Client: The target is a bacterial PhnB-like domain-containing protein: MTVRITPHLAFNGTCRDAFAFYAEVLGGEITLMMTHGESPMTDQFPPEWADAVLHATLTLDRGEISGADAPPEIYAKPAGTTVTLTFDDRDEAERVFTALAKGGSIYLDFAETFWSKGFGMCTDRYDQHWMINTVGEM

The starting nanobody, numbered sequentially along its chain, is: QVQLQESGGGLVQPGGSLRLSCAASGSIASSDPMGWYRQAPGKQREPVAISDIEGITRYAEPVKGRFTISRDNAQNKVYLQMNSLKPEDTAVYYCWLYLIASIGLSWGQGTQVTVSS

Modelled complex:
Amino acid sequence: MTVRITPHLAFNGTCRDAFAFYAEVLGGEITLMMTHGESPMTDQFPPEWADAVLHATLTLDRGEISGADAPPEIYAKPAGTTVTLTFDDRDEAERVFTALAKGGSIYLDFAETFWSKGFGMCTDRYDQHWMINTVGEM
Amino acid sequence: QVQLQESGGGLVQPGGSLRLSCAASGSIASSDPMGWYRQAPGKQREPVAISDIEGITRYAEPVKGRFTISRDNAQNKVYLQMNSLKPEDTAVYYCWLYLIASIGLSWGQGTQVTVSS
């Protein structure tokens, strides 16, 4: 099987700032940041859309996260889906959770559970939903 | 809060098998963590088997290779298949379930397993 899965996150004009933030928190490399003004379709959008992100890619060690700024008539606040990040190291997981939650909201504060060395759930300041998990041991 | 009820315990000879069942009173999601703990007389509860948020199973070293955790989400049940039972497996076995959507941990009432000649 050759299928690949990439989370694609929708933003309401904040995609560039969000991806800079995610690169700072998670590491990795922004391997694509294309705006509407840079696309062949630039004449089909109002001038204020020139800086809106058409597509962004953050490449991580074992995967990618992509995103874009959605037009206002299409954008809906993210709901019902959560991106899970699983770490081997509890201290790194806690650092990432704390950073993502800053300026957002915490649904479940980061702590040890019966099945994880550290687990938490938050919404970041760009309205994206995260579960931060640490590999558990018996 | 979801209520949990274990069944399937009893008296069995060494080398025998039992299958424990844990029925949940409400819906469980496929990602809700669950597991089994046990408590022998005079001892603290200890973990036996876990199924985590990714469905990866883990087992305590004394039971590895002999016990198997599984679930049937359509019936809201969790199972523990116990093979090659030993006297040291004698304990009250408790299931637990963590409901992520409501951030709630539930424990069952326990079912006695006694392994004796």

Consultant: Every structure and binding outcome here is predicted, not measured.

Client: Binder Met34 in CDR1 has no steady target contact, while Ile50 in CDR2 touches target Trp115 and Met138. Does M34A/I50F weaken binding?

Consultant: No, it is predicted to strengthen it, so this becomes the working design. Phe50 keeps both contacts and adds target Gly136, which binder Arg58 stops packing against. Ala34 makes no contact, so the broad ring lying against this loop is the likelier contributor.

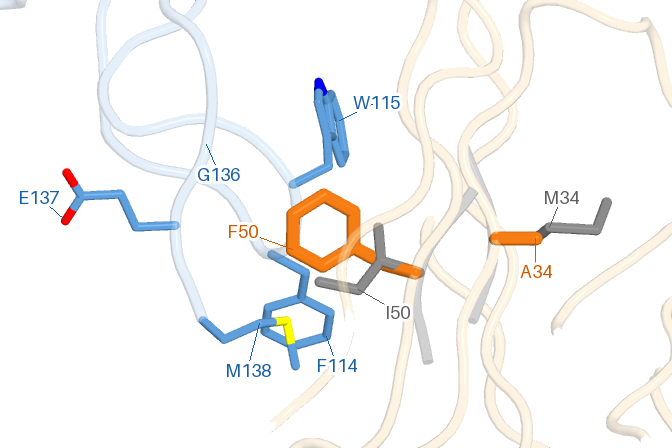
M34A/I50F near target Trp115, Gly136 and Met138, with old side chains gray, new ones orange and target residues blue. Only one of the repeated predictions is pictured each time, with dashes for its possible hydrogen bonds; the discussion ignores those that don't recur across predictions.

Client: In CDR2, Asp52 touches target Trp115, and Ile53 touches Trp115, Phe119 and Asn133. Could D52L/I53L cost the binder some grip?

Consultant: Yes, the predicted grip loosens greatly, and no reliable pose emerges. Losing aspartate's polar group or shifting isoleucine's branch may disturb the loop's fit around Trp115.

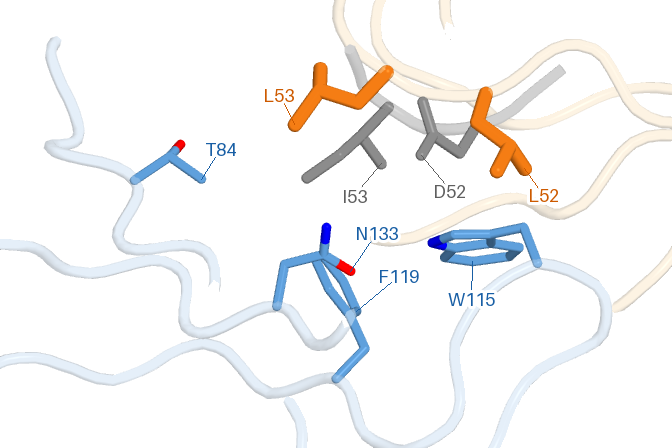
D52L/I53L overlaid on the earlier pose, near target Trp115, Phe119 and Asn133.

Client: In CDR3, Tyr98 rests on target Trp115 and Leu105 on target Phe114. How does binding shift, if at all, with Y98R/L105F?

Consultant: It shifts far downward in the prediction, with no convincing placement. Arginine brings charge to a greasy patch, and phenylalanine may crowd Phe114; either could be responsible.

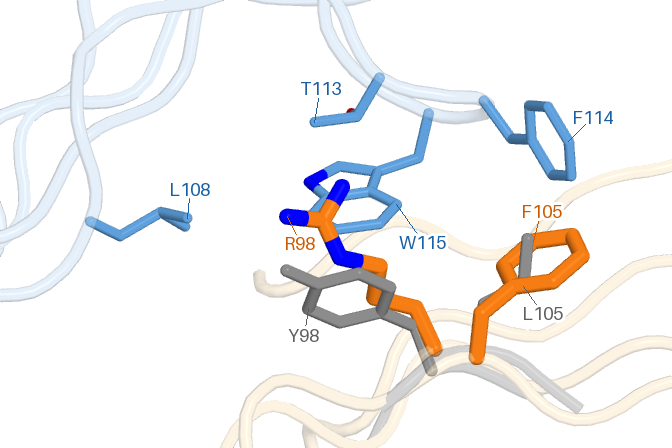
Y98R/L105F overlaid on the earlier pose, near target Phe114 and Trp115.

Client: Arg58 in CDR2 hydrogen-bonds to the target's Gly136 backbone and touches Met138. Does R58K/Y98F, which also changes the ring against target Trp115, strengthen binding?

Consultant: Yes, predicted binding strengthens, and both mutations are carried forward. Both new residues preserve those contacts. Binder Phe50 gains target Glu137, while binder Ile100 trades target Phe119 for Met131. Lysine can still donate the hydrogen bond, and the ring apparently needs no hydroxyl, but the source of the gain is unclear.

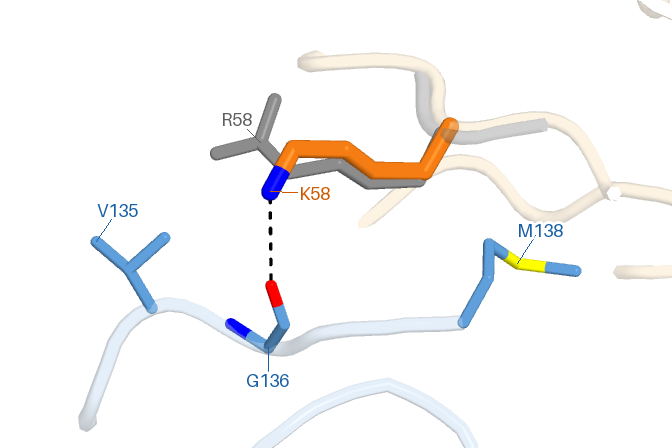
R58K beside target Gly136 and Met138.

Client: Binder Asp52 and Phe98 touch target Trp115, Tyr59 grazes target Met138, and Ile100 lies against target Met121 and Met131. Which way does D52P/Y59L/F98S/I100P move binding?

Consultant: Sharply downward, by prediction, leaving no trustworthy pose. Serine removes an aromatic contact and two prolines constrain the binding loops, so there are several plausible causes.

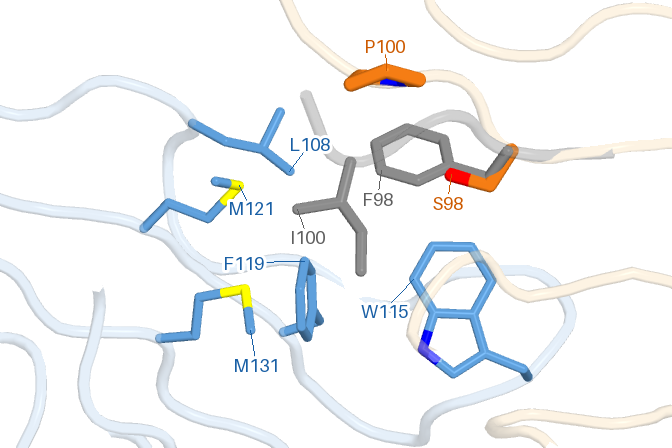
F98S and I100P overlaid on the earlier pose, near target Trp115, Met121 and Met131.

Client: Phe50 now spans target Trp115 and Gly136 through Met138, while Leu99 in CDR3 has no steady contact. Does F50I/L99Q weaken or strengthen the association?

Consultant: It weakens it in the model. Ile50 reaches only Trp115 and Met138, and Gln99 makes no lasting contact. The smaller side chain at 50 probably covers too little of the loop.

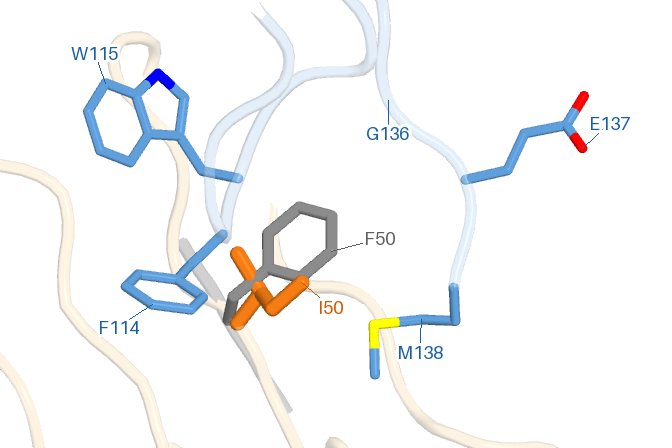
F50I beside target Trp115 and Gly136 through Met138.

Client: Trp96 in CDR3 touches target Phe114 and Trp115. Binder Tyr59 grazes target Met138, and Leu99 and Ala101 lack steady contacts. Does Y59R/W96I/L99Q/A101G weaken binding?

Consultant: No, computed binding improves, giving a new working design. Ile96 touches only Phe114, and the other three remain marginal or out of contact. Binder Trp107 leaves Phe114, but Pro33 and Phe50 gain it, and Phe98 reaches target Leu108. Less bulk at 96 may let neighboring side chains close around Phe114, though no mutation can be credited alone.

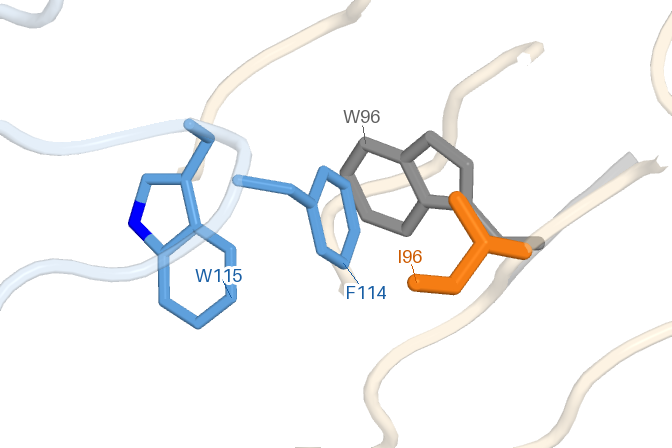
W96I beside target Phe114 and Trp115.

Client: Gly35 in CDR1 brushes target Phe114, and Phe98 now contacts target Leu108, Phe114 and Trp115. Could G35P/F98Y loosen the grip?

Consultant: Yes, the modelled grip loosens drastically, with no dependable pose. Earlier designs accommodate Tyr98, so I suspect proline, which can distort the binder's strand.

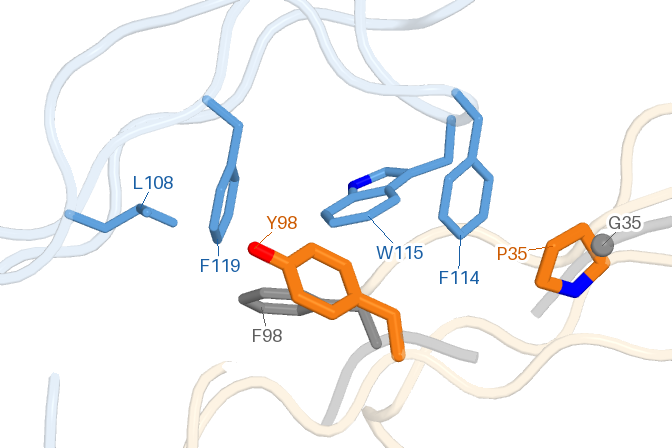
G35P/F98Y near target Leu108, Phe114 and Trp115.

Client: Asp52 touches target Trp115, and Leu97 in CDR3 grazes target Phe114. How does binding shift with D52E/L97N?

Consultant: It is expected to fall steeply. Glu52 keeps Trp115 and adds a hydrogen bond to the target's Gly136 backbone, but binder Phe50 loses both residues. Asn97 still only grazes Phe114. The longer acid may displace useful packing, or asparagine may destabilize CDR3.

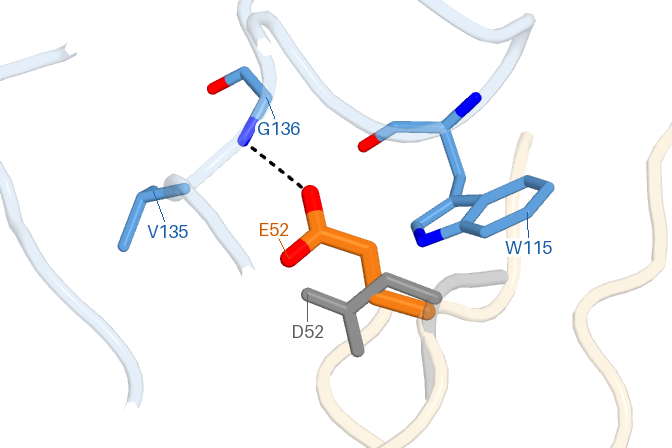
D52E beside target Trp115 and Gly136.

Client: Binder Gly35 brushes target Phe114, and Leu105 packs against it. Does G35Y/L105V strengthen binding?

Consultant: No, predicted binding gets much weaker, and the placement is uncertain. Tyrosine may fill the space Phe114 needs, while valine may be too short to reach it.

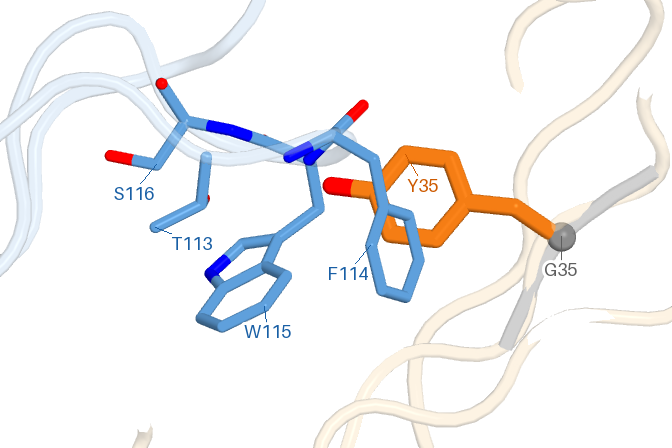
G35Y overlaid on the earlier pose, near target Phe114 and Trp115.

Client: Binder Ala34 grazes target Phe114, and Ile96 packs against it. Phe50 covers target Phe114, Trp115, Gly136 and Met138, and Ile53 touches target Trp115, Phe119 and Asn133. Which direction does A34V/F50I/I53L/I96W take?

Consultant: Downward: modelled binding deteriorates greatly. Val34 has no steady contact, Ile50 loses Phe114 and Gly136, and Leu53 loses Trp115. Binder Trp96 and Lys58 gain Trp115, and Trp107 regains Phe114, but Pro33 and Phe98 let go of Phe114, and Phe98 also loses target Leu108. Dismantling the close packing around Phe114 probably outweighs the gains.

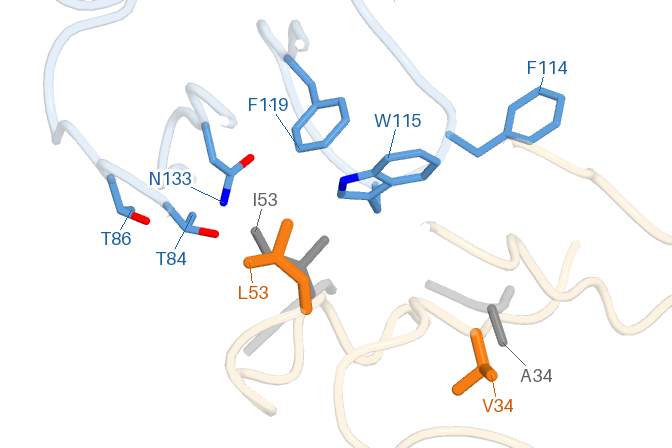
A34V and I53L near target Phe114, Trp115, Phe119 and Asn133.

Client: Pro33 in CDR1 shares target Phe114 and Trp115 with Phe50. Does P33A/F50I weaken or strengthen the association?

Consultant: The prediction is that it weakens it. Ala33 keeps both contacts, while Ile50 loses only target Gly136. Reduced loop coverage is again plausible, and alanine may also make CDR1 less rigid.

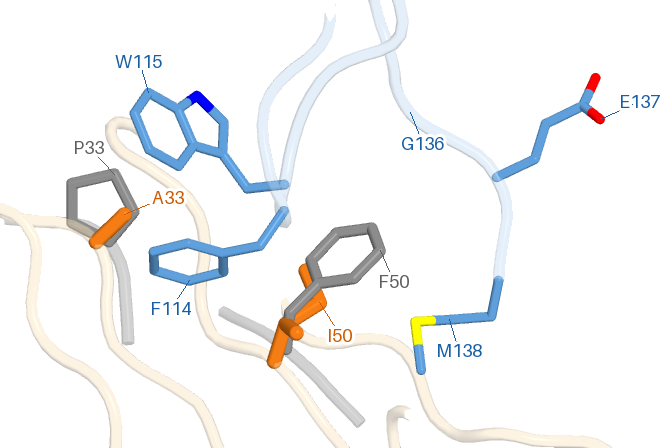
P33A/F50I near target Phe114, Trp115 and Gly136.

Client: Gly35 and Phe50 both border target Phe114. Does G35L/F50D weaken binding?

Consultant: Yes, severely, according to the model. Leu35 packs against Phe114, but binder Tyr37 loses it. Asp50 keeps only Phe114 and target Met138, and binder Lys58 gains target Glu137 but loses its Gly136 hydrogen bond. Aspartate likely suits this nonpolar surface poorly, and leucine may crowd it.

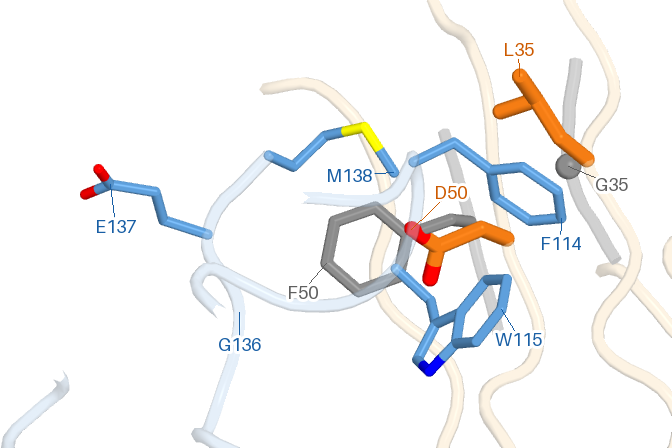
G35L/F50D near target Phe114, Trp115 and Met138.

Client: Binder Ser51 grazes target Trp115, Lys58 hydrogen-bonds to target Gly136, and Ile96 touches target Phe114. Ile103 in CDR3 contacts target Tyr107, Leu108 and Met121. Could S51D/K58F/I96L/I103N cost some grip?

Consultant: Yes, much of the predicted grip goes. Phe58 lies along Gly136 through Met138 but cannot make the side-chain hydrogen bond, and Asn103 loses Met121. Asp51 stays marginal and Leu96 keeps Phe114. Binder Ile100 also loses target Met131, so poorer methionine packing may compound the missing bond.

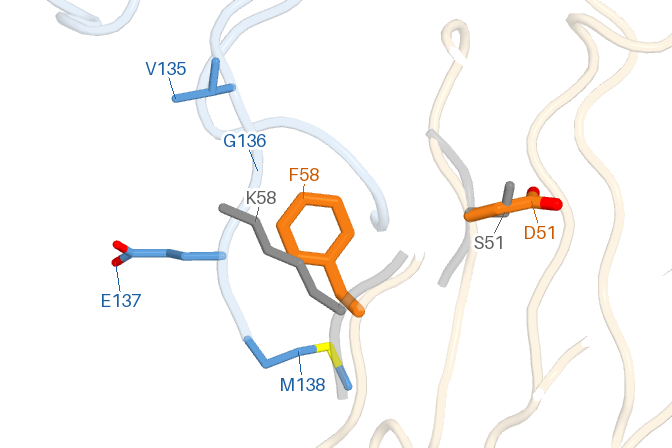
S51D and K58F near target Gly136, Glu137 and Met138.

Client: Binder Phe98 and Ile103 share target Leu108, reaching also to Phe114 and Trp115, and to Tyr107 and Met121, respectively. How does binding shift with F98W/I103Y?

Consultant: It shifts downward in the prediction. Trp98 keeps its contacts and adds target Thr113, while Tyr103 loses Met121. The larger rings may fit less snugly, despite the extra reach.

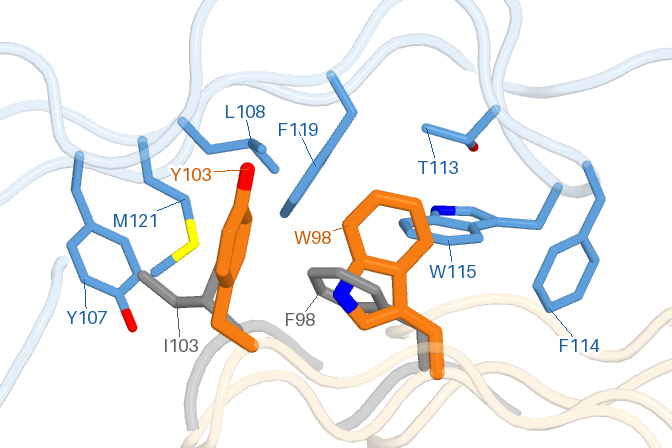
F98W/I103Y near target Tyr107, Leu108, Thr113 and Met121.

Client: Glu54 in CDR2 packs against and hydrogen-bonds to target Thr86, and Ile100 touches target Met121 and Met131. Does E54D/I100Y strengthen binding?

Consultant: No, computed binding is far weaker. Asp54 keeps the hydrogen bond but loses the packing, and Tyr100 touches both methionines. That small change hardly explains the drop, though tyrosine may be too bulky here.

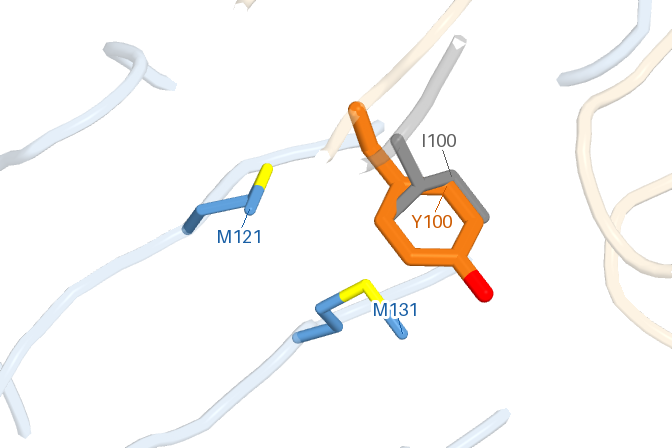
I100Y beside target Met121 and Met131.

Client: Ser31 in CDR1 has no steady contact, while Phe50 bridges target Phe114 and Trp115 to Gly136 and Met138. Which way does S31A/F50I move binding?

Consultant: Far downward, by prediction. Ala31 stays out of contact, and Ile50 loses Trp115 as well as Gly136. Every return to isoleucine accompanies a decline, which suggests the ring matters, although it never changes alone.

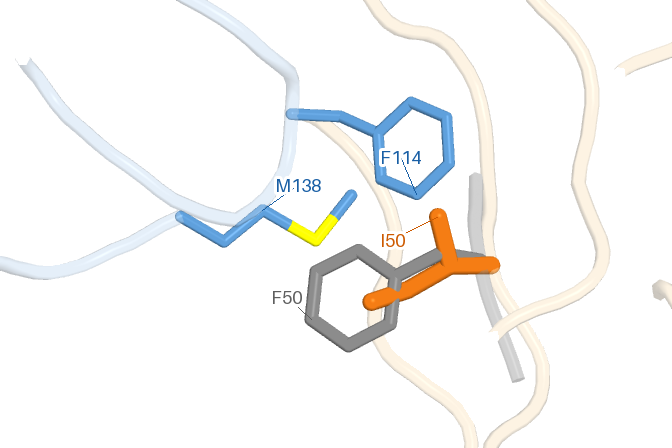
F50I near target Phe114 and Met138, with the old binder overlaid on the new pose.

Client: Binder Glu54 and Lys58 hydrogen-bond to target Thr86 and Gly136, respectively. Arg59 grazes target Met138, and Ile96 touches target Phe114. Does E54D/K58R/R59F/I96Y weaken or strengthen the association?

Consultant: It weakens it in the model. Both hydrogen bonds survive, but Asp54 and Arg58 no longer pack against their partners. Phe59 remains marginal and Tyr96 keeps Phe114. The lost packing, or renewed bulk at 96, may account for the decline.

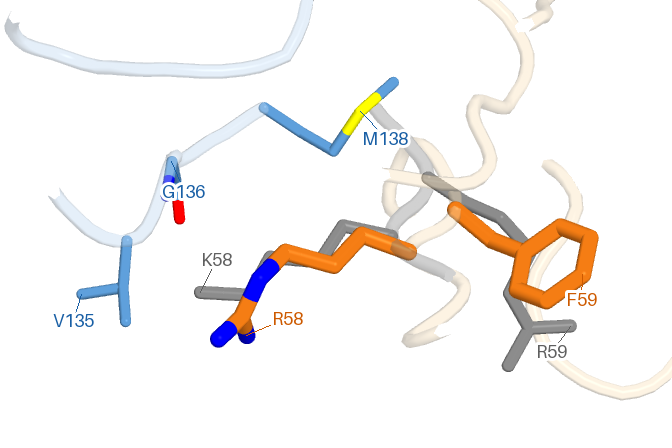
K58R and R59F near target Gly136 and Met138.

Client: Which design comes out best, and what does this target want?

Consultant: The working design carrying M34A/I50F/R58K/Y59R/W96I/Y98F/L99Q/A101G has a confidently modelled interface and far better predicted binding than the start: QVQLQESGGGLVQPGGSLRLSCAASGSIASSDPAGWYRQAPGKQREPVAFSDIEGITKRAEPVKGRFTISRDNAQNKVYLQMNSLKPEDTAVYYCILFQIGSIGLSWGQGTQVTVSS

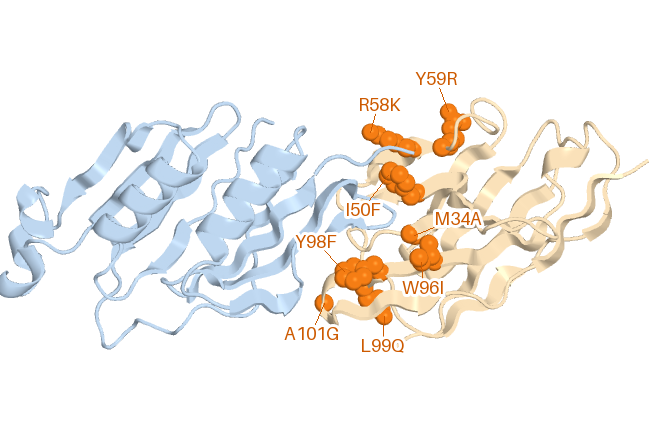
The final complex, with the target pale blue, the binder pale orange and side chains that differ from the start as orange spheres.

Consultant: The predictions favor a close, mostly nonpolar fit around target Phe114 and Trp115. The binder supplies phenylalanines at 50 and 98, medium aliphatic side chains at 96 and 105, and Pro33, Tyr37 and Asp52 alongside, with glycine at 35 apparently leaving room. Its isoleucines at 53, 100 and 103 extend the packing over target Phe119, Met121, Met131, Tyr107 and Leu108. At the edges, binder Glu54 and Lys58 both hydrogen-bond to and pack against target Thr86 and Gly136, respectively.

Because the mutations come in groups, these preferences are inferences. The predictions argue against a smaller or charged residue at 50, a nonaromatic one at 98, added bulk or proline at 35, large rings at 96, 100 or 103, and gaining a hydrogen bond at the expense of the central packing.